User: A loop tryptophan stands out in this site on a DUF1820 domain-containing protein. What makes an antibody Fv fit there?

Target: MAAKPIYRVVFHQQGEVWELYAREIFQSDLWGFIEIEEFVFQDGSKLVVDPSADKLRHTFDGVTRSYLPINSIVRIDEVEREGPARAVKSEGRIAEFPRAPMPPPKGER

Starting antibody: VH: QVQLQESGPGLVKPSQTLSLTCSFSGFSFNTGVRLIGWIRQPSGKGLEWLAHIENSGLEFYNPSLKSRLTISKDTSKNQVSLKITSVTAADTAVYFCAHQEEGVPGFAYWGQGTLVTVSS VL: DIQMTQSTSSLSASVGDRVTITCRASQSIRKHLNWYQQKPGKAVKLLIYYASTLQSGVPSRFSGSGSGTDYTLTISSLQQEDFATYFCQQNLSIYFTFGQGTKLEIK

This is the structural model for those sequences.
Amino acid sequence: MAAKPIYRVVFHQQGEVWELYAREIFQSDLWGFIEIEEFVFQDGSKLVVDPSADKLRHTFDGVTRSYLPINSIVRIDEVEREGPARAVKSEGRIAEFPRAPMPPPKGER
Amino acid sequence: QVQLQESGPGLVKPSQTLSLTCSFSGFSFNTGVRLIGWIRQPSGKGLEWLAHIENSGLEFYNPSLKSRLTISKDTSKNQVSLKITSVTAADTAVYFCAHQEEGVPGFAYWGQGTLVTVSS
Amino acid sequence: DIQMTQSTSSLSASVGDRVTITCRASQSIRKHLNWYQQKPGKAVKLLIYYASTLQSGVPSRFSGSGSGTDYTLTISSLQQEDFATYFCQQNLSIYFTFGQGTKLEIK
């Protein structure tokens, strides 16, 4: 039985909607950001791995903390156990768009 | 010039749904606002955060009350609403709405509060 | 869930006194700590945010300090208008929590 809740975080990333799981979420010293820590991915088994789940596991390998703009977050749910990480193309029209998401500031911790 | 004002029913019977509205002026939900929150205080007791809604629409709820709470905003009316279902006497309190602006990580502006009594 | 404890529920003091109110978090809150003042019949007022930053319009006799789990609010020379209840509040978590309050009364 897990000692901490697990959070499912759904957010926009460059024309996709990403779903990740983490054990810690904090308000950031950087205004307008949420900090995500202690990412949780399903076991390293690759028996039925969605390519997007494998991509995300690799993308976040070695990441201890990410800074997400609050305006990019679709929802945060407290869940009992982790599911597969996912990256899905956004529904509807592709916006030409205004701008790329702002990267997290380097060295902020 | 920043003002928030709560309105509510005053008296609610047990098991009913409590509906509260926060009306505000002197700021816009899409400029200068980080979030609007609801906090309550039972008579002679401390403050309890209930929920807040970000300017983006993202909603956060006190996990001890989450199944009973719904927060929403109406940006065209400059209003934020809170519903609490299945009320009991334990929900009797003064209810405040409060505003957190960008750059200040605290509730800088509060309404005067509205008393809600849950009684048969 | 981060619990905030104000171990003293009430304090008695006189005008001119230096007063210190304490607040303890159940885990480190990285200075994400606010102080509020509540008086009957008045709107709640933010005094201090991020442990030590004075909110605009708050008199300089108010100050905050602390780190980790232990935080204090200090009033350097108590004025008549400072008799009120003081609450700490953490906002490190996405779930905000308040201390139970410390009432400052006339001795």

Reply: The interfaces are computer models, and their binding effects are predicted, not measured. Numbering runs sequentially along each chain. Each variant is compared with the template, the best design so far.

User: Heavy-chain R34 hydrogen-bonds to target Q27, and light-chain I94 grazes target Y7, I25, Q27, I34 and I76. What does R34L+I94E do?

Reply: It scores far below the template, with no reliable pose. Placing glutamate beside a mostly hydrophobic patch may be costly, though either mutation could contribute.

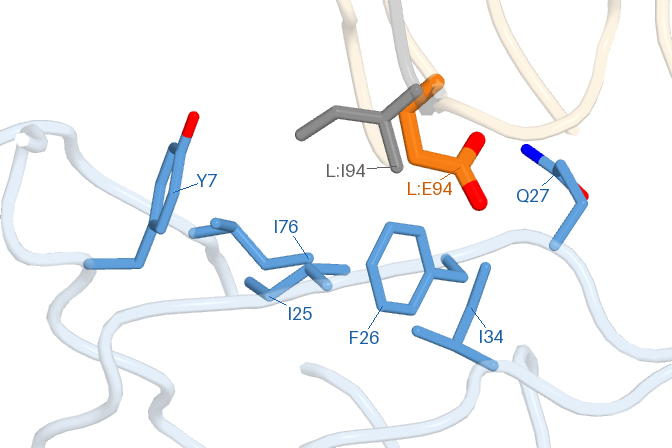
Light-chain I94E overlaid on the template pose near target Y7, I25, I34 and I76, with the old side chain gray, the new orange and the target blue. In every panel, a dashed line is a polar contact in that particular model; the description keeps to bonds found in a majority of the models.

User: Heavy-chain S56 brushes target I70 and N71. Light-chain L92 rests against target F26 and shares a backbone hydrogen bond with Q27. What about S56G+L92G?

Reply: This variant falls far below the template and cannot be placed confidently. Glycine probably gives up the F26 packing and loosens both loops.

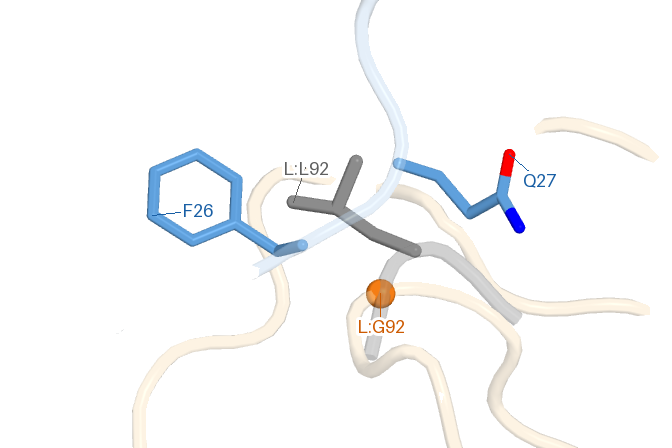
Light-chain L92G beside target F26 and Q27.

User: Heavy-chain G103 skims target W31, and heavy-chain P105 lies against it. How does G103R+P105L fare?

Reply: Below the template. Both new side chains meet W31, but the pose shifts, and hydrogen bonds from heavy-chain R34 to target Q27 and light-chain H32 to target D29 disappear. The added bulk may displace the antibody.

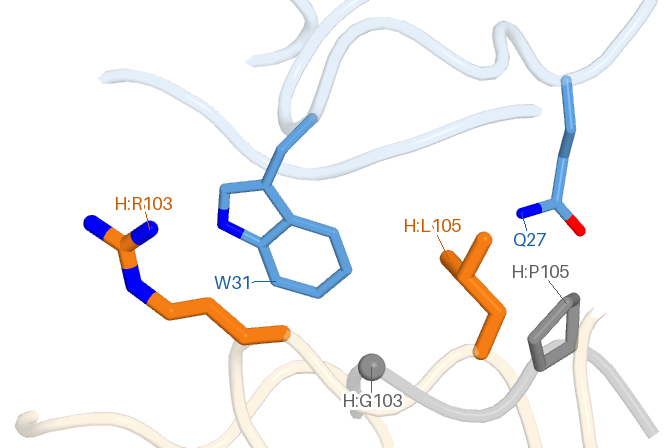
Heavy-chain G103R+P105L with target Q27 and W31.

User: What about light-chain N91D+Y95D? N91 lightly touches target Q27, while Y95 packs against target Y7.

Reply: The pair scores far below the template, and no dependable pose emerges. Aspartate may sacrifice aromatic packing at position 95 and repel nearby target E78.

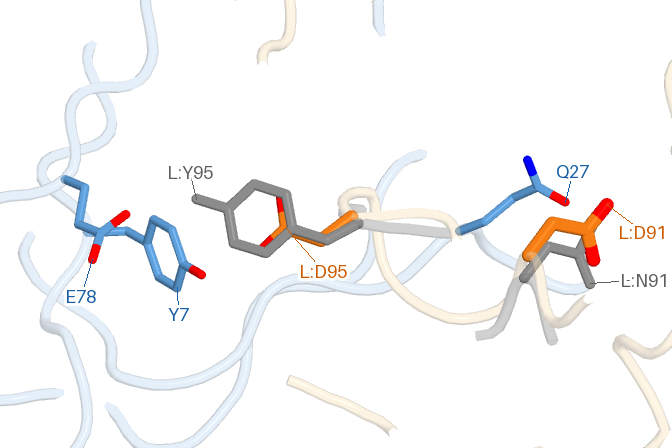
Light-chain N91D+Y95D with target Y7, Q27 and E78.

User: Light-chain Y50 contacts and hydrogen-bonds to target D29. What if Y50H accompanies light-chain L92D, at the target F26 contact?

Reply: That lands far below the template, with the binding mode unresolved. A carboxylate likely suits the phenyl ring poorly, and the shorter histidine may not reach D29.

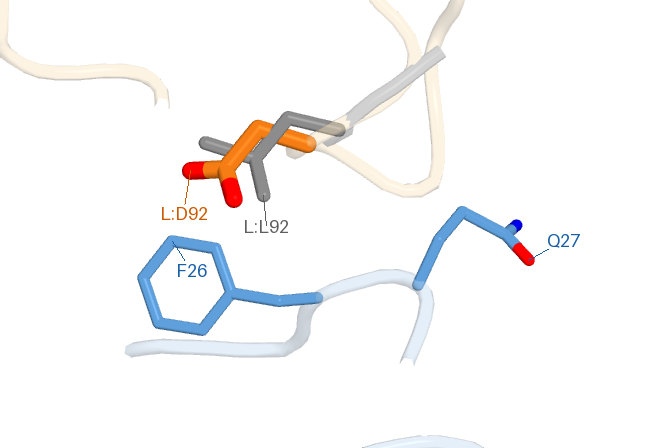
Light-chain L92D beside target F26 and Q27.

User: Light-chain H32 sits against target Q27 and D29, hydrogen-bonding to the latter. How about H32Y with heavy-chain G103I, at the edge of target W31?

Reply: It scores far below the template and lacks a credible pose. Tyrosine may be too long to reproduce histidine's bond, but its effect is not separated from isoleucine's.

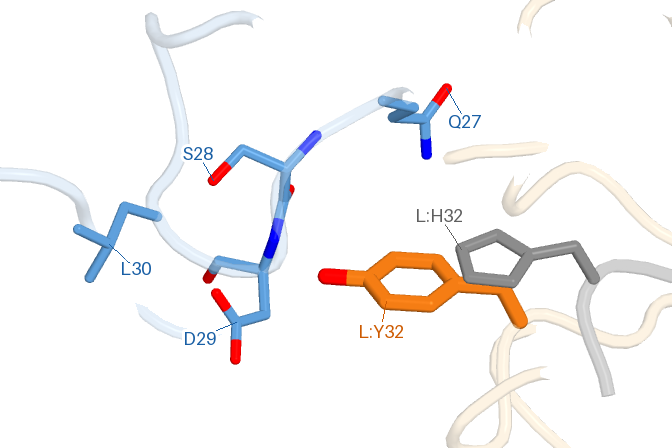
Light-chain H32Y with target Q27, S28 and D29.

User: Heavy-chain L58 nestles against target I70, I73 and R75, and light-chain R30 forms a salt bridge with target E35. What follows from L58W+R30N?

Reply: A drop far below the template, without a trustworthy pose. Asparagine cannot keep the salt bridge, and tryptophan may crowd leucine's space.

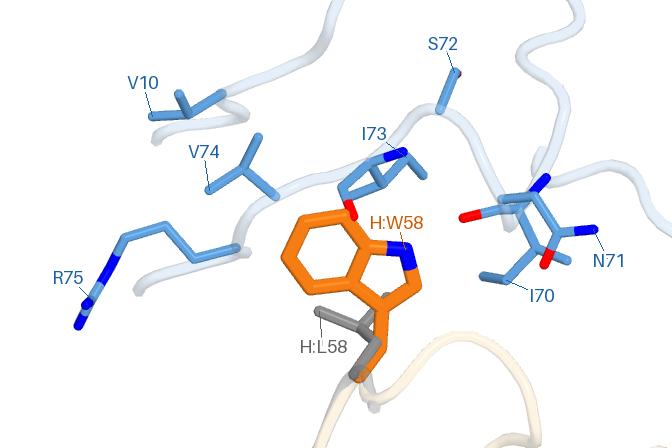
Heavy-chain L58W overlaid on the template pose near target I70, I73 and R75.

User: Heavy-chain R34 and light-chain H32 hydrogen-bond to target Q27 and D29, respectively. And R34Y+H32R?

Reply: Far below the template, with its placement uncertain. Arginine complements D29 in charge, so shape may matter more there, unless the tyrosine is responsible.

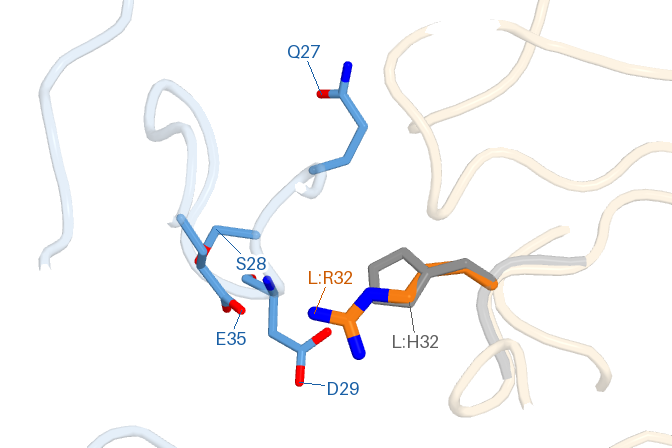
Light-chain H32R overlaid on the template pose near target Q27, D29 and E35.

User: Heavy-chain F60 leans on target I76, as light-chain Y95 does on target Y7. How does F60I+Y95K compare?

Reply: It scores below the template. Heavy-chain I60 still meets I76. Light-chain K95 packs and hydrogen-bonds with Y7 and forms a salt bridge with target E78, while light-chain I94 gains packing against target I25 and I76. These contacts do not explain the decline, though losing the aromatic rings might.

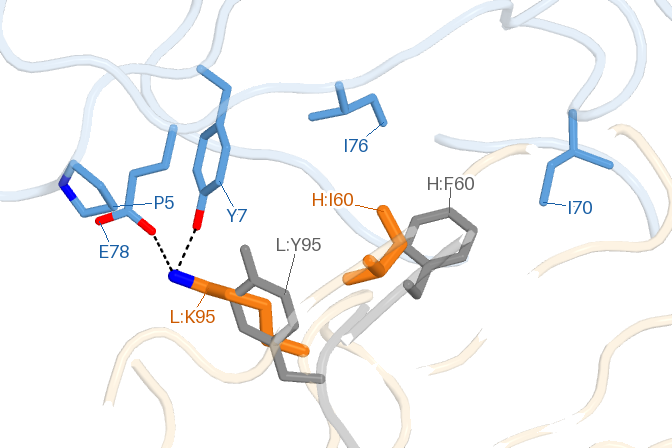
Heavy-chain F60I and light-chain Y95K with target Y7, I76 and E78.

User: What about light-chain R30Y+Y50F, changing the partners of target E35 and D29?

Reply: This comes in far below the template, and no pose is convincing. Removing both arginine's charge and tyrosine's hydroxyl probably leaves those acidic residues poorly matched.

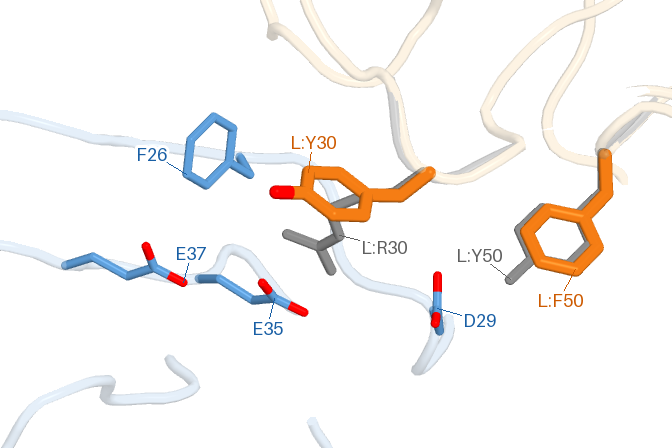
Light-chain R30Y+Y50F overlaid on the template pose near target F26, D29 and E35.

User: Heavy-chain N55 has no consistent target contact, whereas light-chain L92 covers target F26. What does N55F+L92D give?

Reply: A score far below the template and no reliable pose. Both variants containing L92D fare similarly, casting suspicion on aspartate without isolating it.

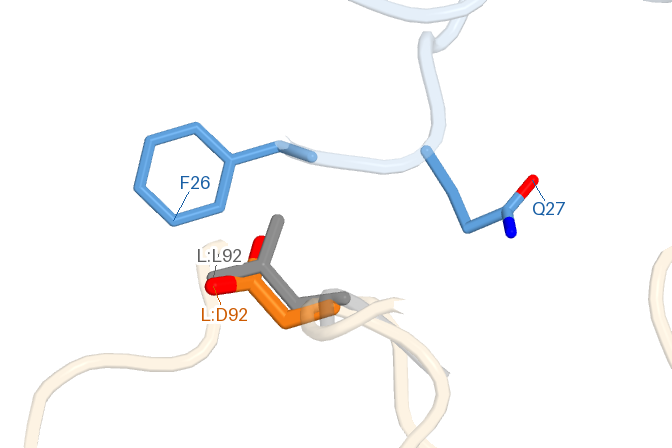
Light-chain L92D overlaid on the template pose beside target F26 and Q27.

User: And heavy-chain G103V with light-chain L92M, at the positions touching target W31 and F26?

Reply: That scores below the template. Methionine keeps the F26 packing and the backbone bond to target Q27, and light-chain I94 gains packing against target I25. However, valine finds no steady contact and the pose shifts, perhaps because the heavy-chain loop benefits from glycine's flexibility.

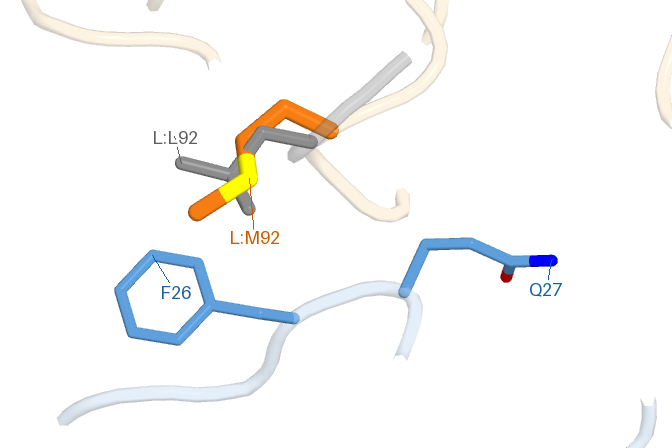
Light-chain L92M beside target F26 and Q27.

User: What about heavy-chain R34Q+E102D? R34 hydrogen-bonds to target Q27, and E102 makes no lasting contact.

Reply: It scores far above the template and replaces it. Q34 has no steady contact, so arginine's bond is dispensable here, while D102 packs and hydrogen-bonds with target W31. Heavy-chain V33 now meets target W31 and I70, and the heavy-chain G32 backbone bonds to target N71. The shorter side chains may let these loops settle closer, although neither mutation can be credited alone.

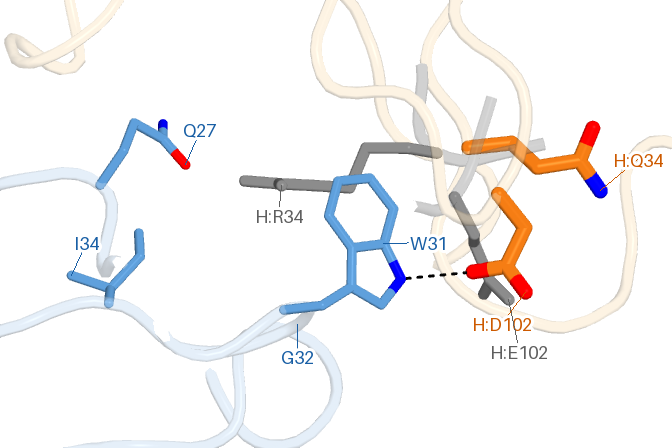
Heavy-chain R34Q+E102D with target Q27, W31, G32 and I34.

User: On this template, heavy-chain E54 touches target I70, and light-chain L92 still engages target F26 and Q27. What does E54Y+L92H do?

Reply: The pair scores above the template and is carried forward. Tyrosine packs against I70, and histidine preserves the F26 contact and Q27 backbone bond. Light-chain R30 gains packing with target F26 and no longer lies near the like-charged target R65, while light-chain Y50 gains packing with target D29. Tyrosine plausibly suits the hydrophobic I70 better than glutamate does, and histidine's ring may suit F26, but their contributions are not separated.

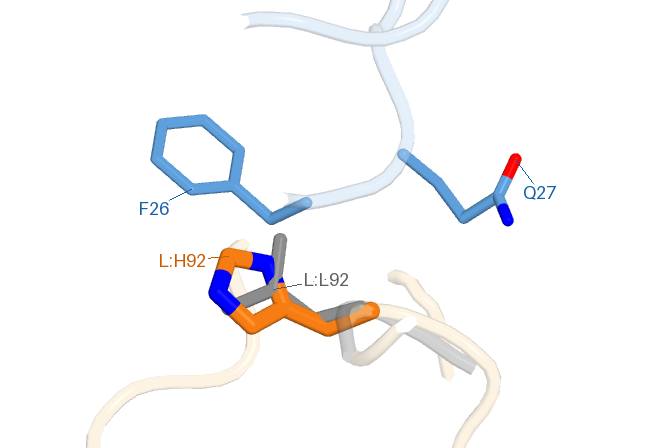
Light-chain L92H beside target F26 and Q27.

User: Heavy-chain G32 bonds through its backbone to target N71, and light-chain H32 touches target Q27 and bonds to D29. How does G32I+H32W fare?

Reply: It scores far below the template. Isoleucine only grazes N71, and tryptophan keeps the Q27 packing without the D29 bond. Heavy-chain V33 loses target I70, and light-chain Y50 loses its packing and bond with D29. Both positions may have little room for bulk.

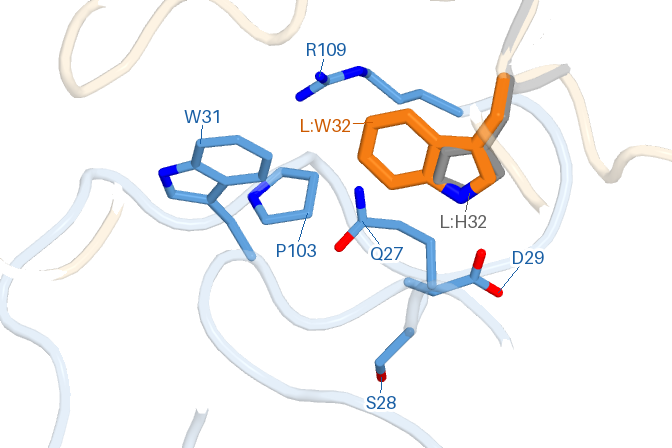
Light-chain H32W near target Q27, D29 and W31, with the template overlaid on the variant's pose.

User: Which design is best overall?

Reply: The one carrying heavy-chain R34Q+E54Y+E102D and light-chain L92H. It scores far above the start, with a confidently predicted interface.

Its sequence: VH: QVQLQESGPGLVKPSQTLSLTCSFSGFSFNTGVQLIGWIRQPSGKGLEWLAHIYNSGLEFYNPSLKSRLTISKDTSKNQVSLKITSVTAADTAVYFCAHQEDGVPGFAYWGQGTLVTVSS VL: DIQMTQSTSSLSASVGDRVTITCRASQSIRKHLNWYQQKPGKAVKLLIYYASTLQSGVPSRFSGSGSGTDYTLTISSLQQEDFATYFCQQNHSIYFTFGQGTKLEIK

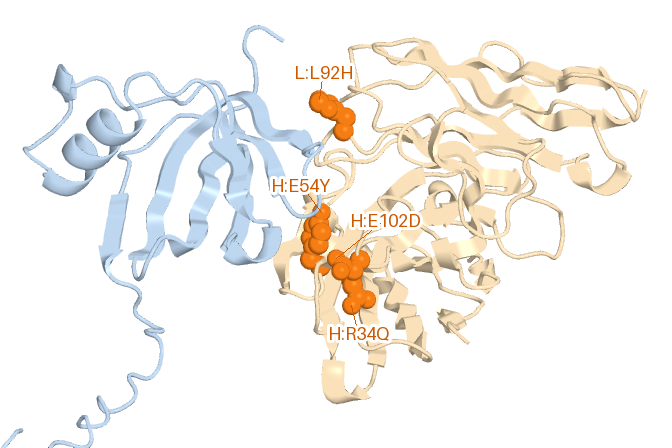
The final complex, with the target pale blue, the antibody pale orange and the mutated side chains as orange spheres.

User: So what does this target want from a binder?

Reply: The predictions favor compact heavy-chain residues around target W31: V33 and P105 for packing, and D102 for a hydrogen bond, alongside Q34. Hydrophobic or aromatic heavy-chain Y54, L58 and F60 cover target I70, I73, R75 and I76, while heavy-chain G32 offers its backbone to target N71.

On the light chain, they favor a positive R30 for target E35, hydrogen-bond donors H32 and Y50 for target D29, and H92 against target F26 with its backbone bonded to Q27. Light-chain I94 packs against target Y7, and light-chain Y95 hydrogen-bonds to target E78.

Because the mutations come in pairs, the cautions are tentative. The predictions disfavor acids at light-chain 91, 92, 94 and 95, glycine at light-chain 92, extra bulk at heavy-chain 103 or either chain's position 32, and removing the polar partners of target D29 and E35.